# An antibody Fv against a Pseudomonas DUF3757 protein, mutation by mutation

Our target was a DUF3757 domain-containing protein from Pseudomonas: MVKRSICLLVVMICGVMHASAKQGCPYASSVQLKEGRFQARDGQLLWQGPKVTQLDFVSGFVGALFIPTQGQARENGYVEKCIYRTNGDQVIALRYGGSEEVDSVSLTSSLHWRLAKDPFGQDIYICDDSQPDNCSFTIDRSKH

Here is the starting Fv, its heavy (H:) and light (L:) chains each numbered sequentially: VH: QITLKESGPTLVKPTQTLTLTCTFSGFSLSTEKYMDSWIRQPPGKALEWLASITDDDGKFYNPSLKSRLTVTKDTSKNQVVLTMTNMDPVDTATYYCARLEDYYYRYWGQGTLVTVSS VL: DIQMTQSPSSLSTSVGDRVTITCRASQDIFLWLAWYQQKPGKAPKLLIYDVYSLQSGVASRFSGSGSGTDFTFTISSLQPEDVATYFCQQGKSTVSTFGQGTKLEIK

The two are predicted to dock like this:
Amino acid sequence: MVKRSICLLVVMICGVMHASAKQGCPYASSVQLKEGRFQARDGQLLWQGPKVTQLDFVSGFVGALFIPTQGQARENGYVEKCIYRTNGDQVIALRYGGSEEVDSVSLTSSLHWRLAKDPFGQDIYICDDSQPDNCSFTIDRSKH
Amino acid sequence: QITLKESGPTLVKPTQTLTLTCTFSGFSLSTEKYMDSWIRQPPGKALEWLASITDDDGKFYNPSLKSRLTVTKDTSKNQVVLTMTNMDPVDTATYYCARLEDYYYRYWGQGTLVTVSS
Amino acid sequence: DIQMTQSPSSLSTSVGDRVTITCRASQDIFLWLAWYQQKPGKAPKLLIYDVYSLQSGVASRFSGSGSGTDFTFTISSLQPEDVATYFCQQGKSTVSTFGQGTKLEIK
């Protein structure tokens, strides 16, 4: 009996290491103005905005944009921006990584990511919800 | 900094074909996706988008005018050309070329008034 | 097509006054809304993009607000050089559409 319990625990521990973590845009409360930029750290991921010249703070989350790599695919694209409103009535965007980022993002919520077209006629997904958790996705960092 | 300039006839007779050329000079430091558009404004009326051409030769046309419009570009001359067939007096307007960057028209030509009359 | 309806069509007011212009979209355009200024005989000039963001070199007396279908453009204190026609534009669709314009004059 005890030996079977030990074997089951080991199998369960090993199986958990491969699960993709659910992600979302940073909560508004976690966004800070550092070195002239709005930024947030969510685990190992650093989200950054453009440089700003005036003191302000993020007051709420507005939504996010996802760009498919192929057609209308909800997998293997990227989150182009996470969008916030500031106390000074500005809209700012946070992006993770640099322009050469190779991470792959897949949408995990079907109810909150709606298909739309941008002005170039490209398919995109919009999530316009005040809760970052409703704009959920996973990031695959093994992509090359 | 880029500048845009429209050229072409200012007077066209009904049924004739209008050809307008937008010539770009200078350069932009931006790496954003862009497209170049033709937009017209009848006297005292709203702006009306006509056609757009992307940096990779994608073309979009106003659905209500599509059968009359052709947009092309000549990258060797830094030019975008609009052709509009079967002109009518209601097409009298100032015609602008403009560059859309980051979803909005950030650069405009000065416009050229095209009058359609006998 | 996404229709853009502006109000008012014209406005005459005094230097120093607060000016408010509204724009309504026929469907949800999220935050893809810009405001342009057009002076007589000139092309439009971009003032505000993404509802709130000032284009470089634009005075801070200009501001925008709204989301979805209802948008507002404000001049906090009207200056003589602000006499112009103002337009909104939706950036959601490949078919760009503009408001009919608001002609602003000084009494």
């Amino acid at each position: 009996m005890v030996k079977r319990s030990i074997c089951l625990l080991v199998v369960m521990i090993c199986g958990v290491m491969h699960a993709s973590a659910k992600q979302g845009c940073p909560y508004a409360s976690s966004v800070q103005l550092k070195e002239g930029r709005f930024q947030a750290r969510d685990g190992q991921l650093l989200w950054q905005g453009p440089k700003v010249t005036q003191l302000d703070f993020v007051s709420g989350f507005v939504g996010a944009l996802f760009i498919p790599t192929q057609g209308q695919a909800r997998e293997n694209g990227y989150v182009e921006k996470c969008i916030y409103r500031t106390n000074g009535d500005q809209v700012i965007a946070l992006r993770y990584g640099g322009s050469e980022e190779v991470d792959s993002v897949s949408l995990t919520s079907s109810l909150h990511w709606r298909l739309a077209k941008d002005p170039f006629g490209q398919d995109i997904y919009i999530c316009d919800d005040s809760q970052p958790d409703n704009c959920s996705f996973t990031i695959d960092r093994s992509k090359h | 900094q880029i500048t845009l300039k429209e050229s072409g006839p200012t007077l066209v007779k009904p049924t004739q074909t209008l050809t307008l050329t937008c010539t770009f000079s200078g350069f932009s430091l931006s790496t954003e996706k862009y497209m170049d558009s033709w937009i017209r404004q009848p006297p005292g009326k709203a702006l009306e988008w006509l056609a757009s051409i992307t940096d990779d030769d994608g073309k979009f046309y106003n659905p209500s005018l599509k059968s009359r419009l052709t947009v092309t570009k000549d990258t060797s001359k830094n030019q975008v050309v609009l052709t509009m067939t079967n002109m009518d007096p209601v097409d009298t307007a100032t015609y602008y070329c403009a560059r859309l960057e980051d979803y909005y028209y950030r650069y405009w030509g000065q416009g050229t008034l095209v009058t359609v009359s006998s | 097509d996404i229709q853009m309806t502006q109000s008012p069509s014209s406005l005459s007011t005094s230097v120093g006054d607060r000016v408010t212009i509204t724009c309504r979209a026929s469907q949800d355009i999220f935050l893809w809304l810009a405001w342009y200024q057009q002076k007589p005989g000139k092309a439009p000039k971009l003032l505000i993009y993404d509802v709130y963001s000032l284009q470089s070199g634009v005075a801070s007396r200009f501001s925008g607000s709204g989301s979805g279908t209802d948008f507002t453009f404000t001049i906090s204190s009207l200056q003589p050089e602000d006499v112009a026609t103002y337009f909104c534009q939706q950036g959601k669709s490949t078919v760009s559409t503009f408001g009919q314009g608001t002609k602003l004059e000084i009494k």

Every structure and outcome that follows was computed, and none has been checked by experiment.

## 1. H:Y34P + L:F30L + L:K92I

Per the model, H:Y34P + L:F30L + L:K92I probably impaired recognition of the target severely. In the starting design, our first parent, L:Phe30 lay against the target's Ile83, Ile126 and Asp128 (target residues carry no prefix). L:Lys92 sat near the like-charged Arg114, and H:Tyr34 only grazed Phe120. The variant could not be placed reliably. Proline may have distorted CDR-H1, but we cannot separate the three mutations.

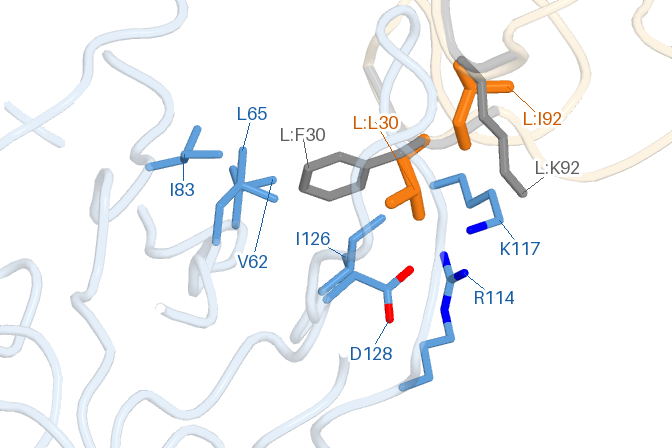
L:F30L and L:K92I are laid onto the parent's pose, with old side chains gray, new ones orange, and target residues, including Ile83, Arg114 and Ile126, blue. These views use one predicted model apiece and draw its polar contacts as dashes; only those that persist from model to model count as bonds in the text.

## 2. H:G58K

With H:G58K, the predicted affinity for the target rose. Glycine at this CDR-H2 position had made no lasting contact, whereas lysine formed a hydrogen bond to the backbone of Phe120. A long side chain ending in a donor can reach a carbonyl that glycine cannot, which plausibly explains the gain. This variant became the parent.

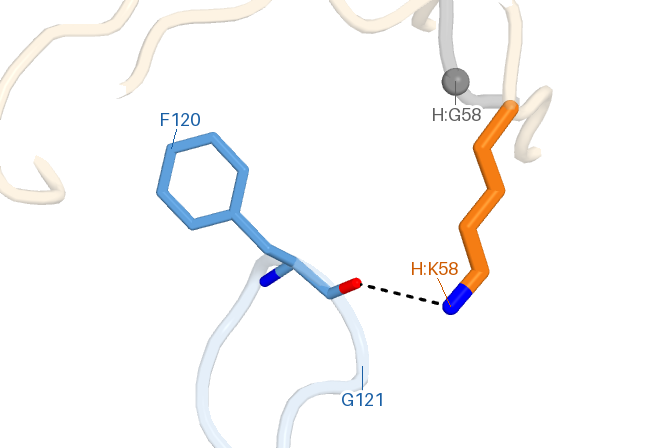
H:G58K is shown with the target's Phe120 and Gly121.

## 3. L:K92L

Computed against the parent, L:K92L came out positive for binding. In CDR-L3, the lysine had skimmed Lys117, Asp118 and Pro119. Leucine also touched lightly, but its neighbours now included Ala116, Ile124 and Ile126, nonpolar company that probably suited it better than a charge. Elsewhere, L:Asp28 engaged Arg114 through packing, a salt bridge and a backbone hydrogen bond, while L:Thr94 lost a hydrogen bond to the Pro119 backbone. The leucine was carried forward.

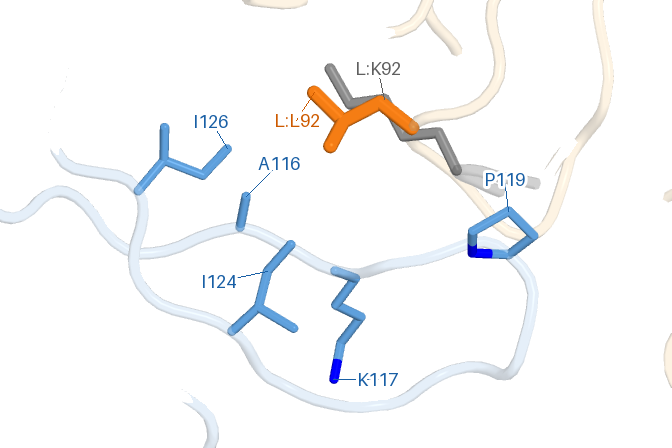
L:K92L is shown with the target's Ala116, Lys117, Pro119, Ile124 and Ile126.

## 4. L:T94D

For L:T94D, the direction of predicted binding was downward. Both threonine and aspartate rested on Pro119, so the contacts do not explain the loss. Perhaps it was costly to strip water from a carboxylate beside a nonpolar ring. The parent kept its CDR-L3 threonine.

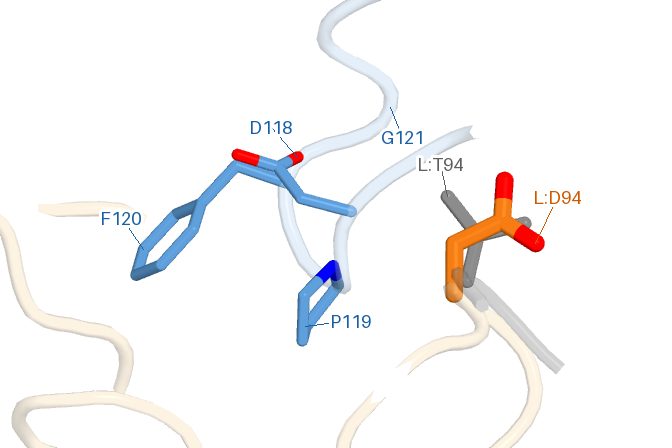
L:T94D appears with the target's Asp118 through Gly121.

## 5. L:F30L + L:L31M + L:Y52N

According to the model, L:F30L + L:L31M + L:Y52N probably enhanced recognition. In CDR-L1, L:Leu30 retained phenylalanine's contacts with Val62, Gly63, Ile83 and Ile126 but left Asp128. L:Met31 stayed on Ile83 and traded Val62 for Val91. In CDR-L2, L:Tyr52 had lain against Arg85 and Val91, hydrogen-bonding to the arginine. The shorter asparagine met Gln90 and hydrogen-bonded to the backbone of Val91, a natural role for an amide beside a strand.

Around them, L:Val51 settled on Val91, L:Ser65 on Asp89 and L:Leu92 on Ile126, while L:Asp28 let go of Arg114. This suggests a better fit along the target's strands, though no single mutation can take the credit. All three joined the parent.

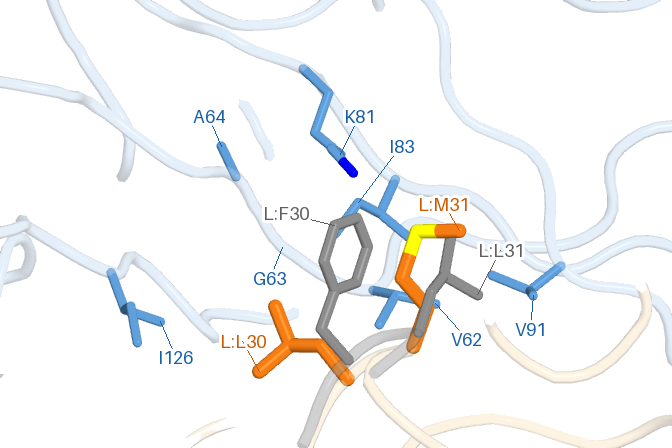
L:F30L and L:L31M are shown near the target's Val62, Ile83, Val91 and Ile126, with the old binder laid onto the new pose.

## 6. L:D28Y + L:M31V + L:N52P

With L:D28Y + L:M31V + L:N52P, modelled affinity fell sharply. Tyrosine replaced a like-charge encounter with Asp128 by packing against it, and valine kept methionine's partners, Ile83 and Val91. L:Leu30 even gained Asp128, and L:Trp32 gained Ile126. But proline, although it touched Gln90 and Val91, lost asparagine's hydrogen bond to the backbone. That loss, or a constrained CDR-L2, is a reasonable suspect, though it was not isolated. The parent stood.

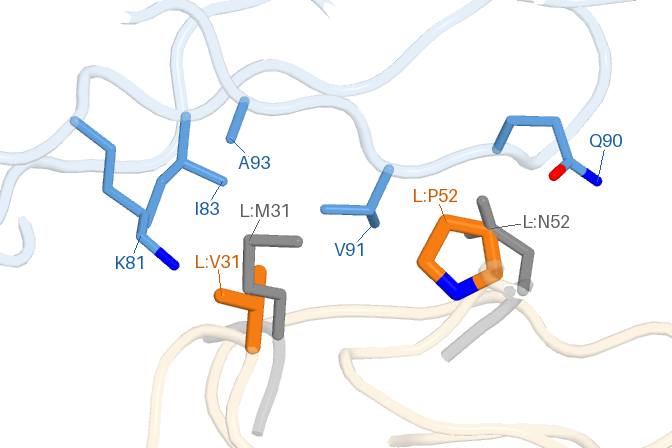
L:M31V and L:N52P appear with the target's Ile83, Gln90, Val91 and Ala93.

## 7. L:N52R

Compared with the parent, L:N52R was computed to be strongly negative for binding. Asparagine had fitted against Gln90 and bonded to the Val91 backbone; with arginine, no trustworthy pose emerged. Size alone seems an incomplete explanation, since tyrosine had once been accommodated here. A positive charge near Arg85 may have contributed. Asparagine stayed.

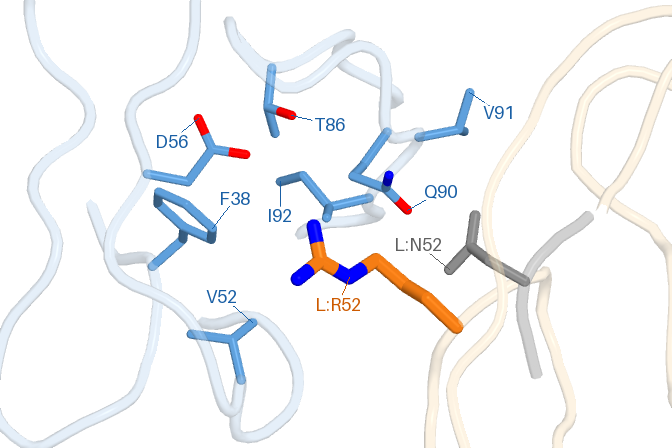
L:N52R is shown with target residues including Thr86, Gln90, Val91 and Ile92.

## 8. H:L100T + H:Y103V + L:S93E

For H:L100T + H:Y103V + L:S93E, predicted binding went steeply downward. In CDR-H3, H:Leu100 had pressed on Phe120, while H:Tyr103 covered Asp118, Pro119 and Phe120 and hydrogen-bonded to Asp118. L:Ser93 had only brushed Lys117 through Pro119. The variant gave no dependable structure. Smaller side chains may have uncovered Phe120, and glutamate may have repelled Asp118, but their shares are unknown. None was kept.

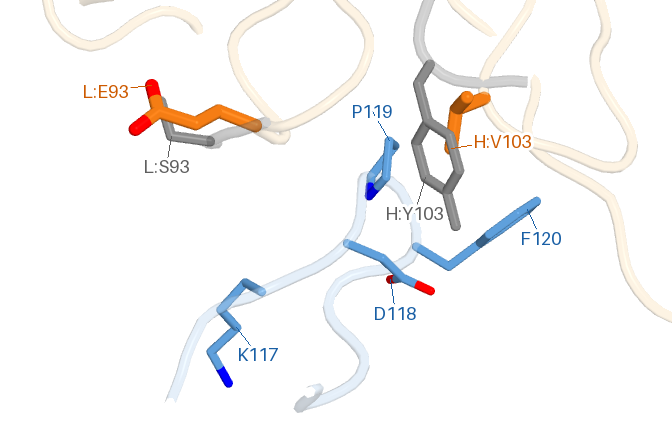
H:Y103V and L:S93E appear with the target's Lys117 through Phe120.

## 9. H:Y103F + L:V51I + L:N52R

Per the model, H:Y103F + L:V51I + L:N52R probably did great harm to recognition. Phenylalanine lacked the hydroxyl that tyrosine could offer Asp118, isoleucine enlarged a side chain already touching Val91, and arginine again replaced the backbone-bonding asparagine. The complex could not be modelled with confidence. Because L:N52R had been so damaging alone, we learn little about its companions. The parent was unchanged.

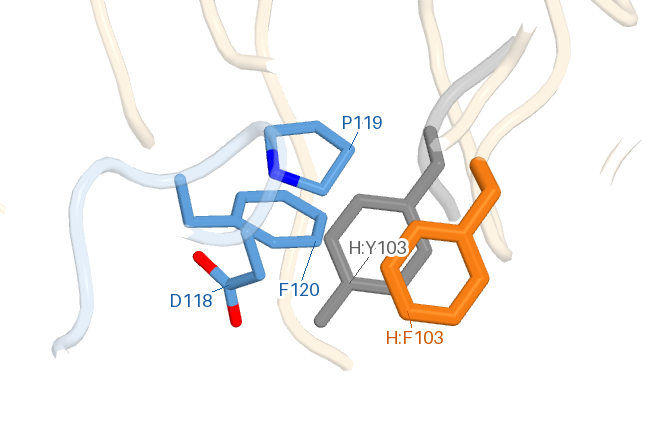
H:Y103F is shown with the target's Asp118, Pro119 and Phe120.

## 10. H:Y103G

With H:Y103G, expected affinity dropped a long way. Tyrosine's packing across Asp118, Pro119 and Phe120 disappeared along with its hydrogen bond, leaving glycine in faint contact with Pro119. L:Leu30 also slipped off Val62. An aromatic ring makes a good partner for proline and phenylalanine, and its removal probably left a gap, perhaps loosening CDR-H3 too. Tyrosine was retained.

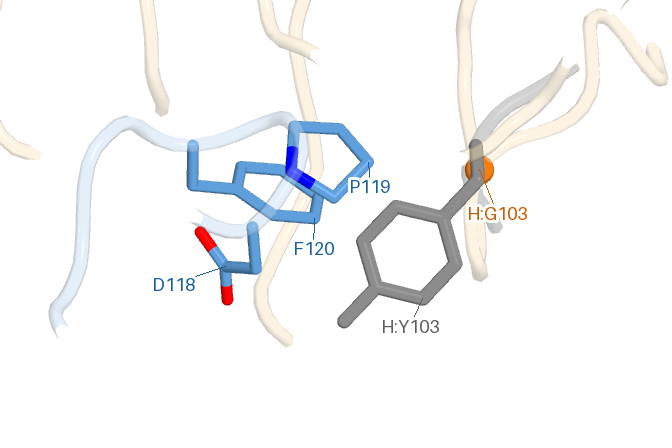
H:Y103G is shown with the target's Asp118, Pro119 and Phe120.

## 11. H:K33Y + L:V51T + L:S93V

Computed against the parent, H:K33Y + L:V51T + L:S93V was heavily negative for binding. The Fv took a different pose. H:Lys33 in CDR-H1 had lain along Phe120, but tyrosine sat on Arg95 and Gly97 instead. L:Thr51 had no stable contact where valine had touched Val91, and L:Val93 leaned on Pro119, which serine had only skimmed. With the whole binder moved, we cannot assign blame. The variant was dropped.

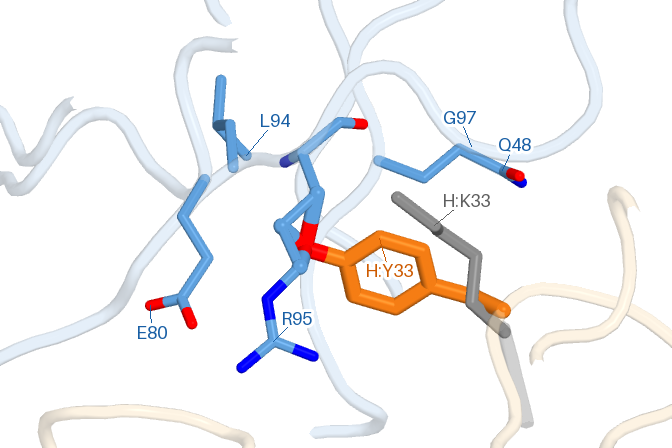
H:K33Y is shown near the target's Gln48, Arg95 and Gly97, with the old binder laid onto the new pose.

## 12. H:M35D

For H:M35D, the binding prediction pointed sharply downward. This CDR-H1 methionine had nestled against Pro119 and Phe120, and with aspartate the model found no convincing placement. A short, charged side chain was presumably a poor substitute beside two nonpolar rings. Methionine remained.

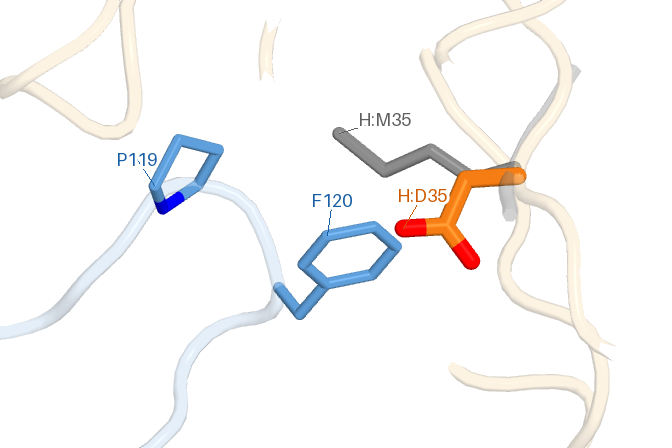
H:M35D is laid onto the parent's pose beside the target's Pro119 and Phe120.

## 13. L:L92K

The model indicated that L:L92K probably weakened recognition greatly. Leucine had by now been resting on Ile126, whereas the restored lysine merely grazed Lys117 through Pro119. L:Leu30 lost Val62 and Ile83, and H:Asp102 came near the like-charged Glu80. L:Met31 gained Ile92, L:Trp32 gained Ile124 and L:Asp28 escaped Asp128, apparently without compensating. The reversal supported a nonpolar preference at this position, and leucine stayed.

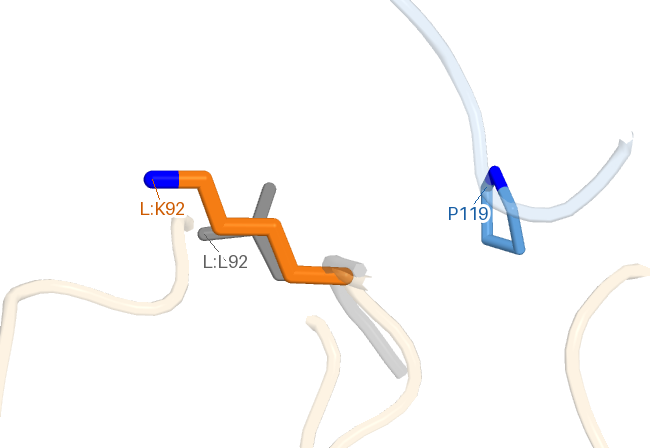
L:L92K is shown with the target's Pro119, with the old binder laid onto the new pose.

## 14. L:S93V

With L:S93V, predicted affinity rose. Like serine, valine made only glancing contact with Lys117 through Pro119, but it also approached Ala116, Ile124 and Ile126. Meanwhile L:Asp28 and L:Leu30 gained packing on Asp128, and L:Trp32 on Lys81. The branched, nonpolar side chain may have helped seat the light-chain loops. This also suggests that valine was not itself the trouble in variant 11. It entered the parent.

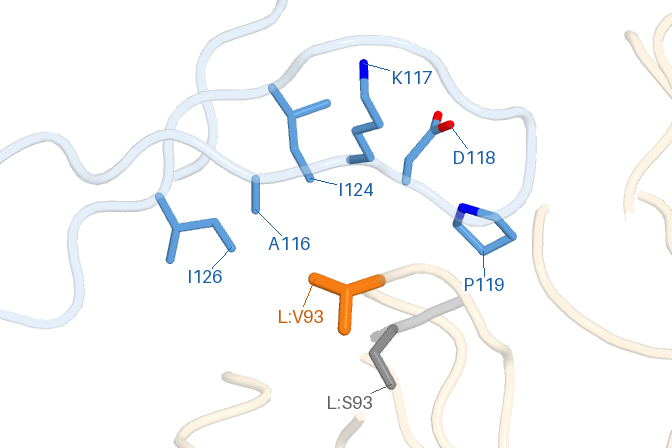
L:S93V appears with the target's Ala116 through Pro119, Ile124 and Ile126.

## 15. H:K33F

Set against the parent, H:K33F was computed to be strongly negative for binding. The pose changed again: where lysine had touched Phe120, phenylalanine met Leu46, Gln48, Arg95 and Gly97. Both aromatic replacements had now coincided with a displaced binder. Lysine's slim, flexible chain may fit beside Phe120 where a ring cannot, and the parent kept it.

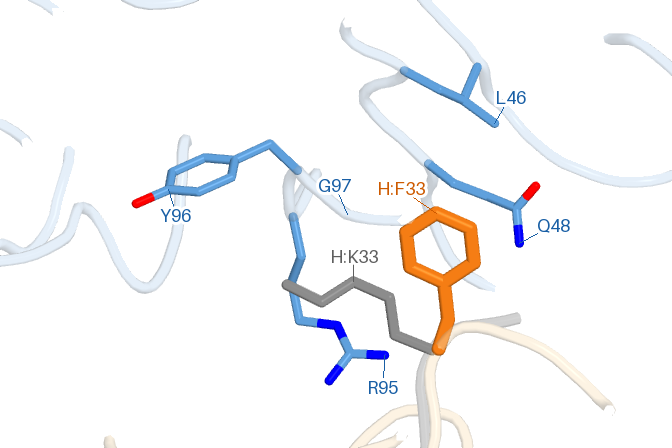
H:K33F is shown near the target's Leu46, Gln48, Arg95 and Gly97, with the old binder laid onto the new pose.

## 16. H:F60N

For H:F60N, predicted binding showed no real movement either way. The CDR-H2 phenylalanine had lain against Phe120 and Gly121, while asparagine scarcely reached Pro119 and Phe120. So a visible contact need not be an important one; perhaps the other residues around Phe120 sufficed. The parent retained phenylalanine.

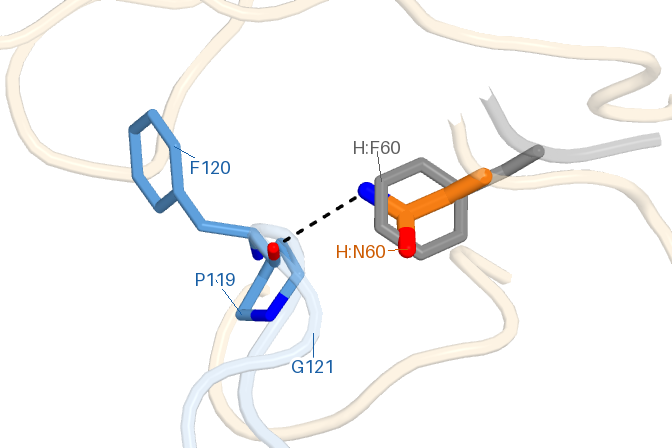
H:F60N appears with the target's Pro119, Phe120 and Gly121.

## 17. L:S96W

Per the model, L:S96W probably impaired recognition. Serine in CDR-L3 had just reached Pro119, and tryptophan, for all its size, found no consistent target contact. H:Tyr103 lost its packing on Asp118 and Phe120, and L:Asp50 lost a salt bridge with Lys81. The added bulk likely disturbed its neighbours, and it was not carried forward.

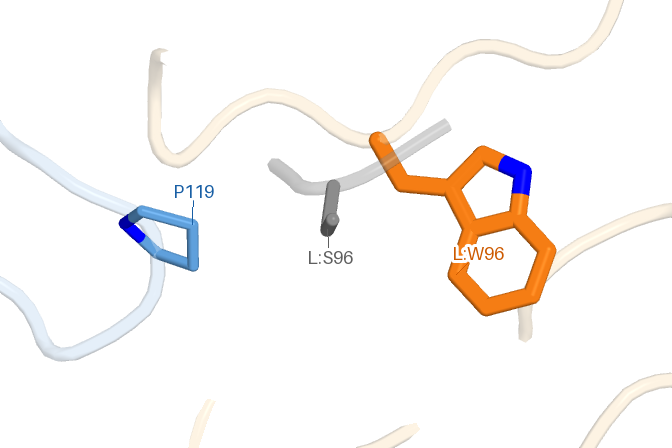
L:S96W is shown with the target's Pro119.

## What the predictions favored

The best design was variant 14, carrying H:G58K + L:F30L + L:L31M + L:Y52N + L:K92L + L:S93V. It was predicted to bind far better than the start, with a confidently modelled interface.

Here is its sequence: VH: QITLKESGPTLVKPTQTLTLTCTFSGFSLSTEKYMDSWIRQPPGKALEWLASITDDDKKFYNPSLKSRLTVTKDTSKNQVVLTMTNMDPVDTATYYCARLEDYYYRYWGQGTLVTVSS VL: DIQMTQSPSSLSTSVGDRVTITCRASQDILMWLAWYQQKPGKAPKLLIYDVNSLQSGVASRFSGSGSGTDFTFTISSLQPEDVATYFCQQGLVTVSTFGQGTKLEIK

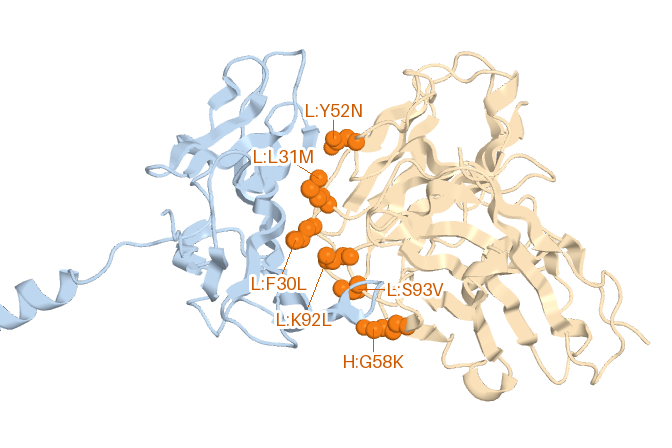
The whole final complex shows the target in pale blue and the binder in pale orange, with side chains that differ from the start as orange spheres.

So what did this target want? First, the predictions favored enclosing its Pro119 and Phe120 loop with an aromatic H:Tyr103, nonpolar H:Met35 and H:Leu100, and a flexible H:Lys33. Uncharged L:Thr94 lay alongside, pairing its backbone with that of Lys117. H:Lys58 helped when introduced, although its hydrogen bond was not among the final contacts, and H:Phe60 appeared replaceable.

Second, they favored aliphatic side chains at L:30, L:31, L:51 and L:92 over the strand surface formed by Val62, Ile83, Val91 and Ile126, with valine nearby at L:93 and L:Trp32 on Leu65, Lys81 and Ile83. Polar partners completed that patch: L:Asn52 with the Val91 backbone, L:Asp50 with Lys81 and the framework's L:Ser67 with Arg85.

Finally, the predictions argued against aspartate at H:35 or L:94, lysine at L:92, arginine at L:52, aromatic bulk at H:33 or L:96, and stripping the side chain from H:103.